# A nanobody against a Christiangramia ferredoxin subunit

A glutamine flanked by glycine and leucine sits in a long loop of the target, the nitrite reductase/ring-hydroxylating ferredoxin subunit from Christiangramia. The starting nanobody meets this loop with its framework and two binding loops, CDR2 and CDR3. All structures and outcomes here are computed, and none has been measured.

Target sequence: MNYGISLNKCKKFNLLEQLYYFRLNTIYMKKLLSLLTVYVLLTACSGSDDSFNNNPNLADLNFRFQVNLSLPEYNNLQFPGNAYATYNYGVKGVVIYNINNDQYVAFELSDPNHPPRSCSAMTLNGVIATCNCDDNSYNVITGQLSEGEGEYGMKPYRVEKSGNMLQVFN

Starting nanobody: EVQLVESGGGVVQPGGSLRLSCAASGFTISDYNMAWYRQAAGIERELIASILSSGFLFYVDSVKGRFTISRDNSENTMYLQMNSLRAEDTGLYYCARWDLERGGKIYWGQGTLVTVSS

Backbone model:
Amino acid sequence: MNYGISLNKCKKFNLLEQLYYFRLNTIYMKKLLSLLTVYVLLTACSGSDDSFNNNPNLADLNFRFQVNLSLPEYNNLQFPGNAYATYNYGVKGVVIYNINNDQYVAFELSDPNHPPRSCSAMTLNGVIATCNCDDNSYNVITGQLSEGEGEYGMKPYRVEKSGNMLQVFN
Amino acid sequence: EVQLVESGGGVVQPGGSLRLSCAASGFTISDYNMAWYRQAAGIERELIASILSSGFLFYVDSVKGRFTISRDNSENTMYLQMNSLRAEDTGLYYCARWDLERGGKIYWGQGTLVTVSS
Repeated sequence: MNYGISLNKCKKFNLLEQLYYFRLNTIYMKKLLSLLTVYVLLTACSGSDDSFNNNPNLADLNFRFQVNLSLPEYNNLQFPGNAYATYNYGVKGVVIYNINNDQYVAFELSDPNHPPRSCSAMTLNGVIATCNCDDNSYNVITGQLSEGEGEYGMKPYRVEKSGNMLQVFN
Repeated sequence: EVQLVESGGGVVQPGGSLRLSCAASGFTISDYNMAWYRQAAGIERELIASILSSGFLFYVDSVKGRFTISRDNSENTMYLQMNSLRAEDTGLYYCARWDLERGGKIYWGQGTLVTVSS
């Protein structure tokens, strides 16, 4: 749920709504309906900030998964400078990179600069993720476009570490 | 409105130096990840250096030791100090704002031309 709280902008109109609630006659009922219409329109306008937080090419999927760094398949993630790719989550997959054992970053493996296709699951080579549909490549350390063209770098995901467990989520 | 305006490009001999500036308006530069890109003729635009909001610095291997990215938060300006310039450094240099909170959206400047010729 995005709160996008410029609630102060919306709350000013809510106070006018409350005043009409106090008086229940035909004239105030028409004004109440008009204020409700304005209130709905103003709250709808605030939603544009929330949609702008997302890449329009990529679905905003709700997921969470754990990585146990003690398991053999994740062992290299215990060492700074290493990345691990999984294709089981996100739109086309998730890459996780160890910056310094306290900080991890995660990014979407679907090329952010076009809608997902069968070729758009990016292939990880070291710290470079490359789209098989075009020449775009991305640095998984920062998520930035490394070579190519586009309006977007990699879609970021959240990583929280507790002991030897990573929580990776959107 | 987000605006990025590059300046400081010009013609320089190999081994010379230039300092590029990126004046930002419409946002506080220290709150965002910023970067320099370059584009040579006939080649795709490439990342060369980044300064993250945290202060973390990243350079591609071809410019490490020669280029220094920095910012002056009081002037809301990012810089690229380019030393020991080579002919292959010739290109159009763009500053960029990287907005991770908006799905990785990149805001580009107009570019400033750097020409390194003997």

Numbering is sequential along each chain, and every change is in the binder.

## Ser50Gly/Arg102His

Ser50 in CDR2 hydrogen-bonds to target Gln144, while Arg102 in CDR3 grazes target Phe52, Asn53, Asn54 and Tyr152. Does Ser50Gly/Arg102His affect binding at all?

Yes, it greatly weakens predicted binding, leaving no reliable pose. Glycine cannot make serine's side-chain hydrogen bond, though either change could be responsible.

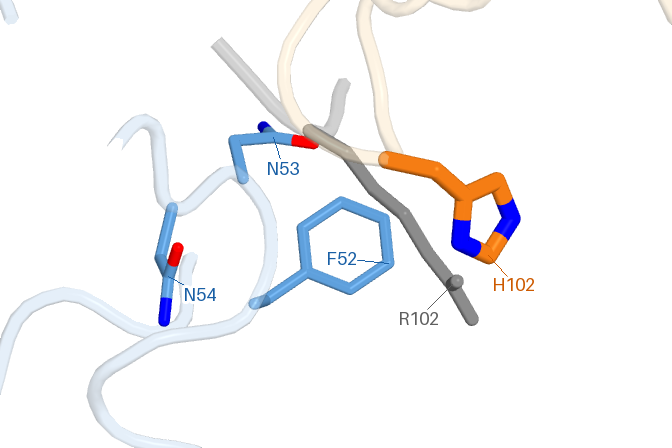
Arg102His, with the old side chain gray, the new one orange, and target Phe52, Asn53 and Asn54 blue. The close-ups each come from a single predicted structure, whose polar contacts are dashed; the text counts only contacts that most of the models share.

## Trp98Lys

Trp98 in CDR3 rests against target Gly143, Gln144 and Gly153. Should Trp98Lys bind less well than the running best?

Yes, much weaker binding is expected. No dependable pose emerges, perhaps because burying a charge against this loop is costly.

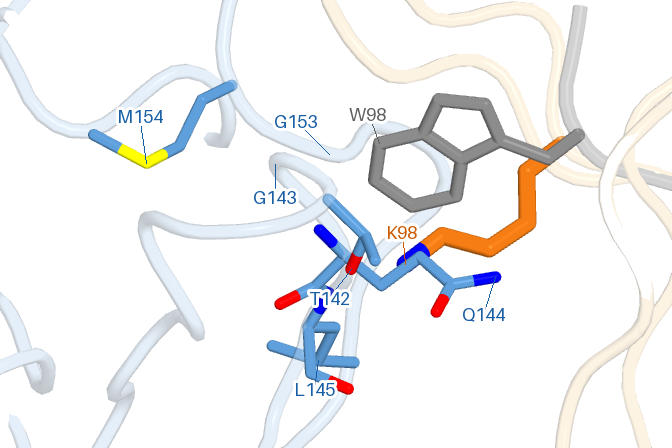
Trp98Lys, laid onto the earlier pose, near target Gly143, Gln144 and Gly153.

## Trp98Gln

Starting from the same tryptophan contacts, what does Trp98Gln do to target engagement?

Predicted engagement is far stronger, and this candidate becomes the running best. Gln98 touches target Gln144 and hydrogen-bonds to the Gly143 backbone, while binder Trp108 gains contact with target Leu145. A neutral amide plausibly suits the loop's available backbone groups.

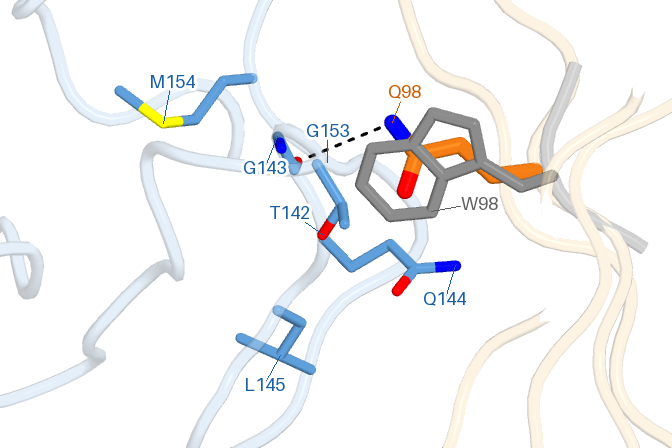
Trp98Gln near target Gly143, Gln144 and Leu145.

## Ile106Met

Ile106 in CDR3 lies against target Glu151 and Tyr152, sharing a backbone hydrogen bond with the former. Which way does Ile106Met move binding?

Sharply upward in the model, so the change is kept. Met106 retains those contacts and reaches target Gly153, while binder Gln98 adds hydrogen bonds to target Thr142 and Gln144. An unbranched chain may let CDR3 settle closer.

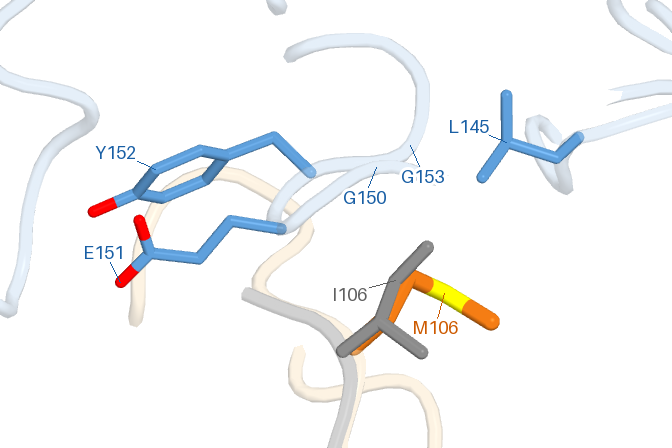
Ile106Met near target Glu151, Tyr152 and Gly153.

## Phe56Tyr/Phe58Tyr

In CDR2, Phe56 touches target Ile99 and Ile141, and Phe58 touches target Asn139 and Ile141. Would Phe56Tyr/Phe58Tyr outcompete the running best?

Yes, it is predicted to, and both changes carry forward. The rings keep their contacts, and Tyr58 also hydrogen-bonds to target Asn139 and touches Thr142. Its hydroxyl may explain the gain, but neither change is tested alone.

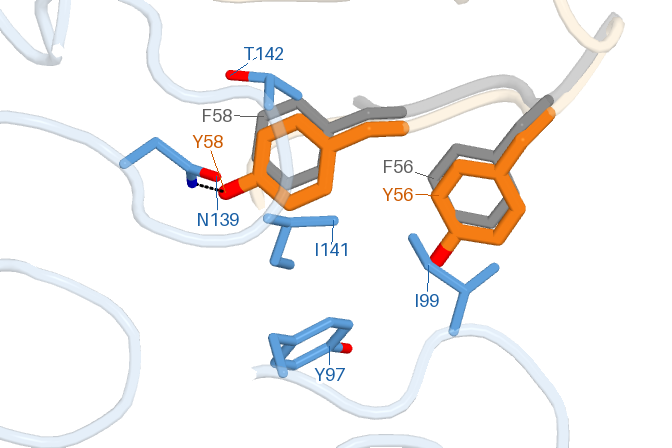
Phe56Tyr/Phe58Tyr near target Ile99, Asn139, Ile141 and Thr142.

## Gly103Asn

Gly103 in CDR3 only brushes target Asn53 to Asn55 and Tyr152 to Pro156. Is Gly103Asn a gain, a loss or neutral?

A large predicted loss. Asn103 hydrogen-bonds to the target's Asn53 backbone and packs nearby, but framework Arg45 loses its backbone bond to target Gly148 and its salt bridge to Glu149. The new contacts may shift the binder at the framework's expense.

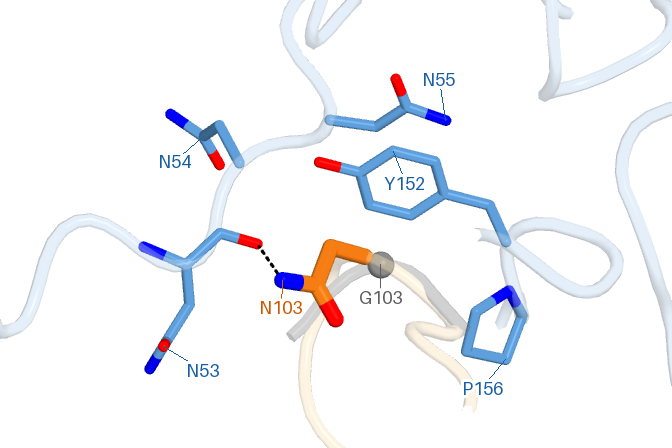
Gly103Asn near target Asn53, Asn54, Asn55 and Tyr152.

## Met106Ile

Met106 now touches target Leu145, Glu151, Tyr152 and Gly153. Does going back with Met106Ile make any difference?

Yes, modelled binding is much weaker. Isoleucine misses target Gly153, and binder Arg45 loses its salt bridge, again suggesting that a branched chain fits less well.

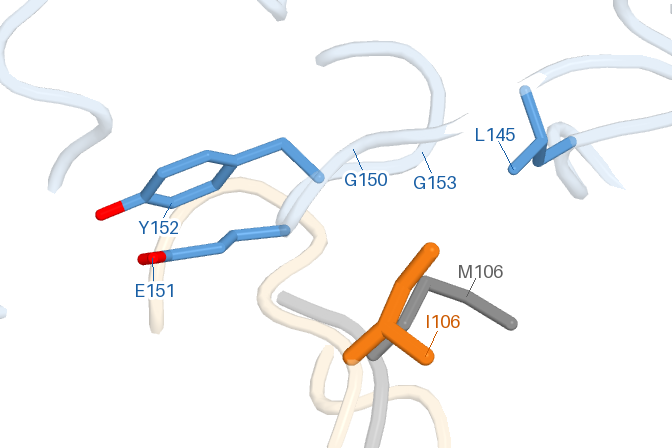
Met106Ile near target Leu145, Glu151, Tyr152 and Gly153.

## Tyr56Glu/Gly104Arg

Tyr56 covers target Ile99 and Ile141, while Gly104 in CDR3 pairs its backbone with target Gly153. Would one anticipate poorer binding from Tyr56Glu/Gly104Arg?

Yes, far poorer binding is predicted. Arg104 keeps the backbone bond and touches target Met154 and Pro156, but Glu56 makes no lasting contact. A carboxylate probably suits two isoleucines poorly, although the arginine may also contribute.

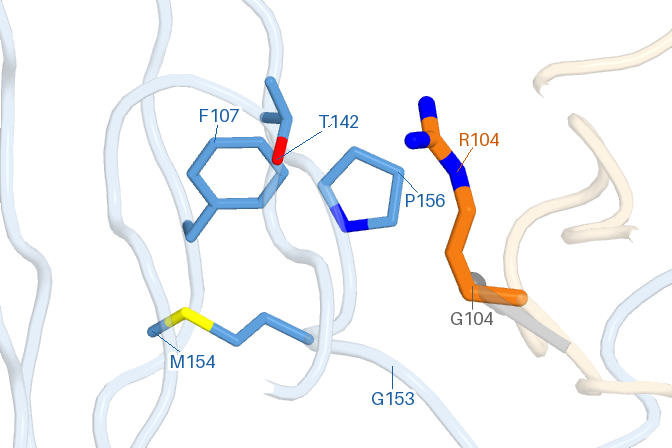
Gly104Arg near target Gly153, Met154 and Pro156.

## Leu52Asn/Lys105His

Leu52 in CDR2 touches target Thr142, while Lys105 in CDR3 forms a salt bridge with target Glu151 and leans on Tyr152. What follows from Leu52Asn/Lys105His?

Much weaker engagement is expected, with no trustworthy pose. Asparagine is less hydrophobic and histidine mostly uncharged, so packing, charge pairing or both may suffer.

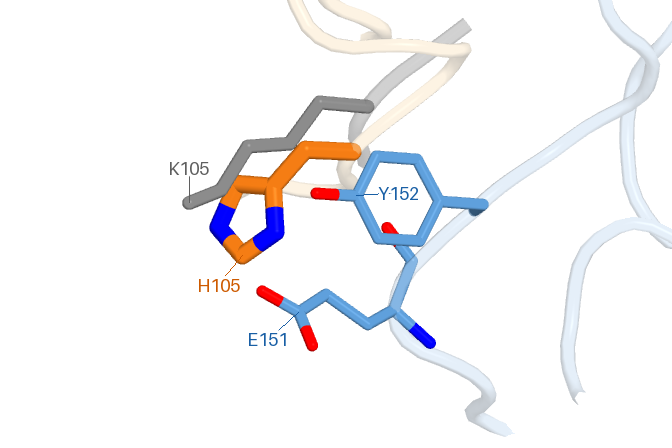
Lys105His, laid onto the earlier pose, near target Glu151 and Tyr152.

## Met106Trp

Met106 nestles against target Leu145 and Glu151 to Gly153. In which direction does Met106Trp take binding?

Steeply downward, by prediction. The binder cannot be placed with confidence, possibly because the rigid indole is too bulky here.

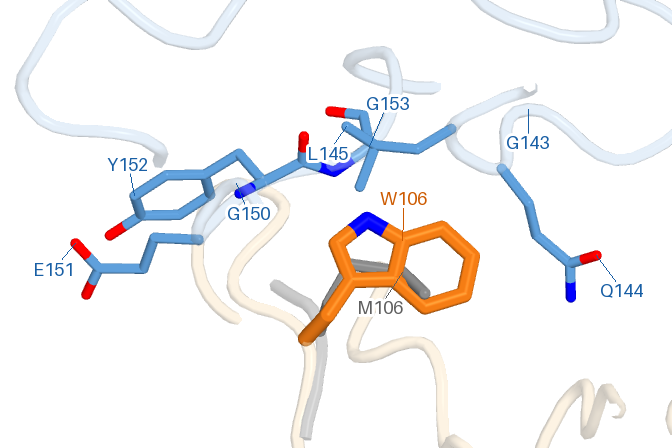
Met106Trp, laid onto the earlier pose, near target Leu145, Tyr152 and Gly153.

## Leu100Met

Leu100 in CDR3 touches target Pro156. Would Leu100Met beat the running best to the target?

Plausibly not: the two look evenly matched in the model, and leucine stays. Met100 adds contact with target Phe107, while binder Gln98 loses its bond to target Thr142, so the effects may cancel.

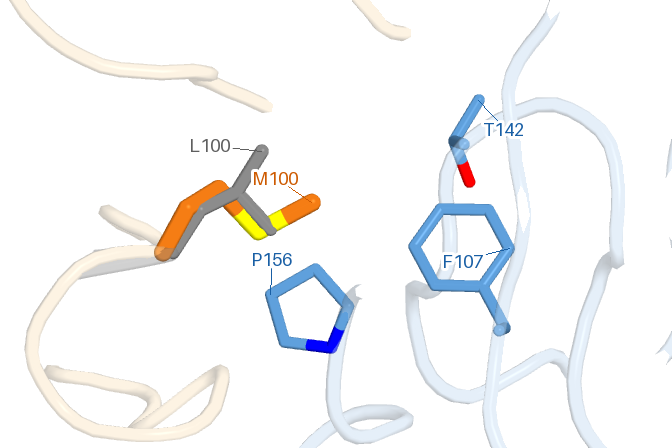
Leu100Met near target Phe107, Thr142 and Pro156.

## Gln98Arg

Gln98 hydrogen-bonds to target Gln144 and the backbone of Thr142 and Gly143. Does Gln98Arg count as gain, loss or neutral?

A heavy predicted loss, without a reliable pose. As with lysine, a long, positively charged side chain seems unwelcome here.

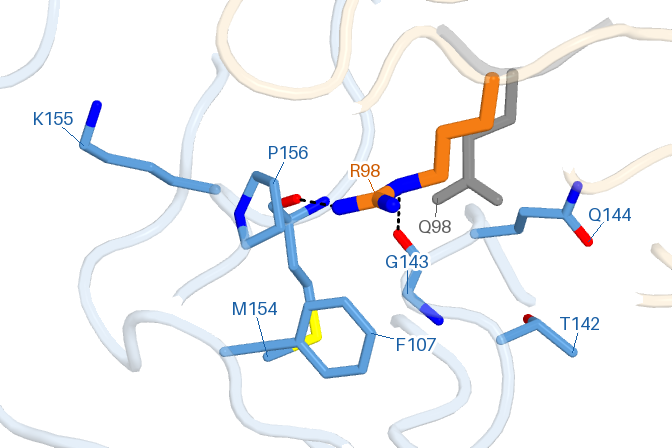
Gln98Arg near target Thr142, Gly143 and Gln144.

## Gly104Leu/Met106Thr

Gly104 bonds to the target's Gly153 backbone, and Met106 packs alongside. Does Gly104Leu/Met106Thr alter binding?

Yes, computed binding weakens greatly. Leu104 loses that bond and only skims target Tyr152, while Thr106 hydrogen-bonds to target Glu151 but lacks methionine's packing. Either change could loosen CDR3.

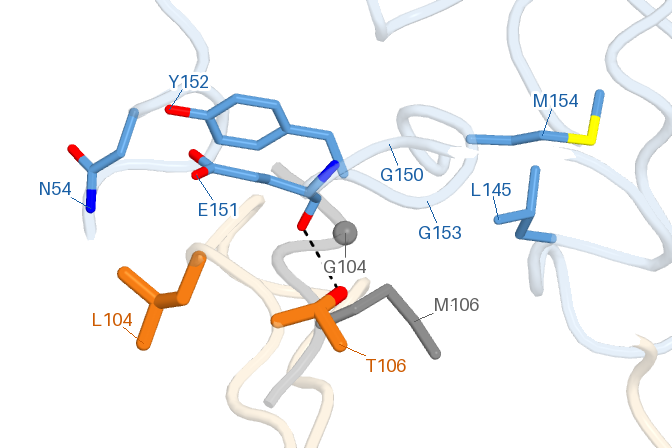
Gly104Leu/Met106Thr near target Leu145, Glu151, Tyr152 and Gly153.

## Gln98Met/Gly103Trp

Gln98 bonds along target Thr142 to Gln144, while Gly103 makes only glancing contact. Should Gln98Met/Gly103Trp bind less well?

No, comparable binding is expected, and the running best stands. Met98 lies against target Gly143, Gln144 and Gly153. Trp103 hydrogen-bonds to target Asn53 and Asn54 and spreads over neighbouring residues, perhaps offsetting glutamine's lost bonds.

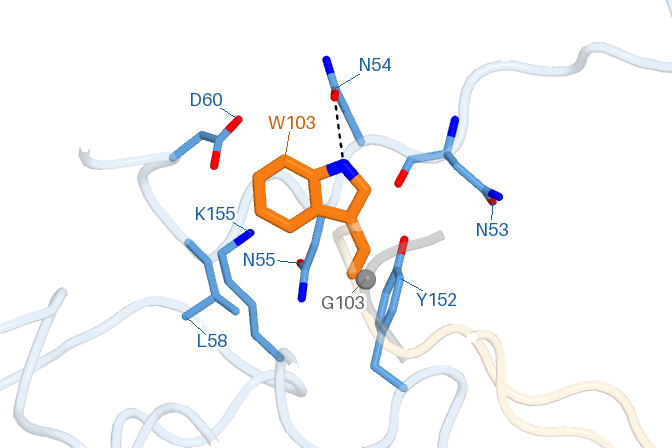
Gly103Trp near target Asn53, Asn54, Leu58 and Asp60.

## Gly104Asn

Gly104 holds target Gly153 through its backbone alone. What is the consequence of Gly104Asn?

Probably far weaker engagement, the model says. Asn104 keeps that bond and adds others to the target backbone at Gly143 and Met154, but binder Gln98 loses its own bond to that glycine. The two amides may compete.

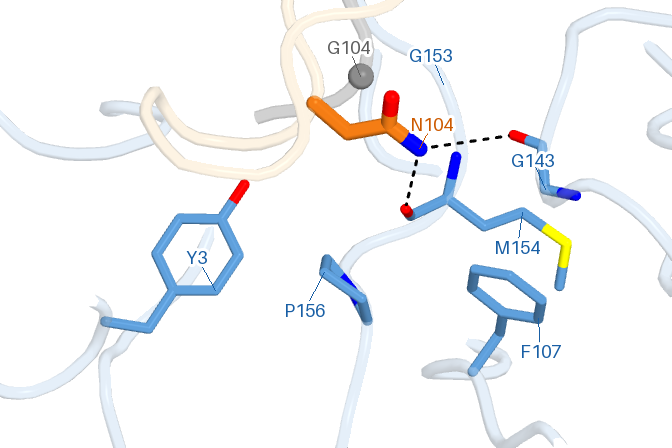
Gly104Asn near target Gly143, Gly153 and Met154.

## Gly103Trp/Met106Ile

Gly103 skims the target around Asn54, and Met106 reaches target Leu145 and Gly153. Where does binding go with Gly103Trp/Met106Ile?

Far downward, as computed. Trp103 packs without hydrogen bonds, and Ile106 misses target Leu145 and Gly153. Met106Ile alone already fares badly, and tryptophan apparently cannot compensate.

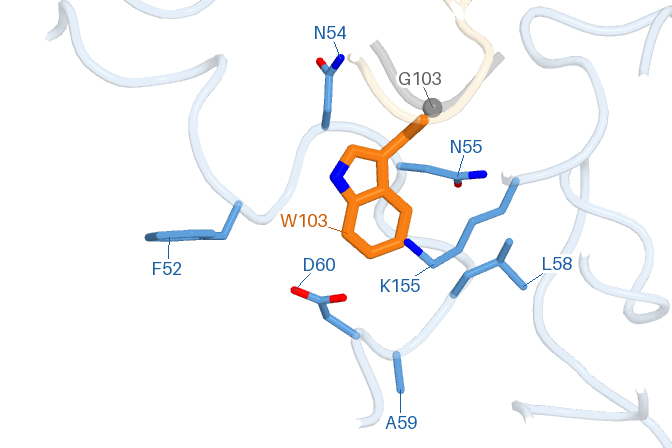
Gly103Trp near target Asn54, Asn55, Leu58 and Lys155.

## What does this target want from a binder?

The best design overall carries Phe56Tyr/Phe58Tyr/Trp98Gln/Ile106Met. Its interface is confidently modelled, and its predicted binding is far better than the start's.

Final sequence: EVQLVESGGGVVQPGGSLRLSCAASGFTISDYNMAWYRQAAGIERELIASILSSGYLYYVDSVKGRFTISRDNSENTMYLQMNSLRAEDTGLYYCARQDLERGGKMYWGQGTLVTVSS

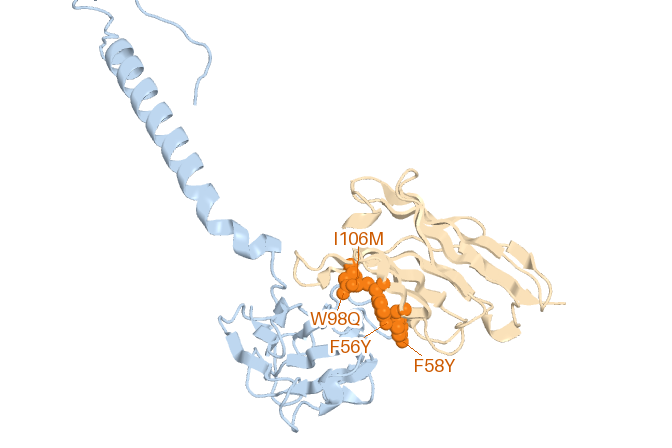
The final complex, with the target pale blue, the binder pale orange and the changed side chains as orange spheres.

The predictions favor a binder that follows the backbone of the target's long loop. Framework Tyr37, Leu47 and Arg45 hydrogen-bond to it at Leu145, Ser146 and Gly148, and CDR3 continues the pairing through Gly104 and Met106. Binder Arg45 and Lys105 supply positive charges for target Glu149 and Glu151.

In CDR3, they favor a neutral amide at 98, glycine at 104 and flexible, unbranched methionine at 106, while 100 accepts leucine or methionine. In CDR2, they favor tyrosines at 56 and 58 over the target's isoleucines, with Ser50 bonding to target Gln144.

They disfavor positive charge at 98, branching or bulk at 106, and asparagine at 103 or 104, where new contacts come at the cost of existing ones.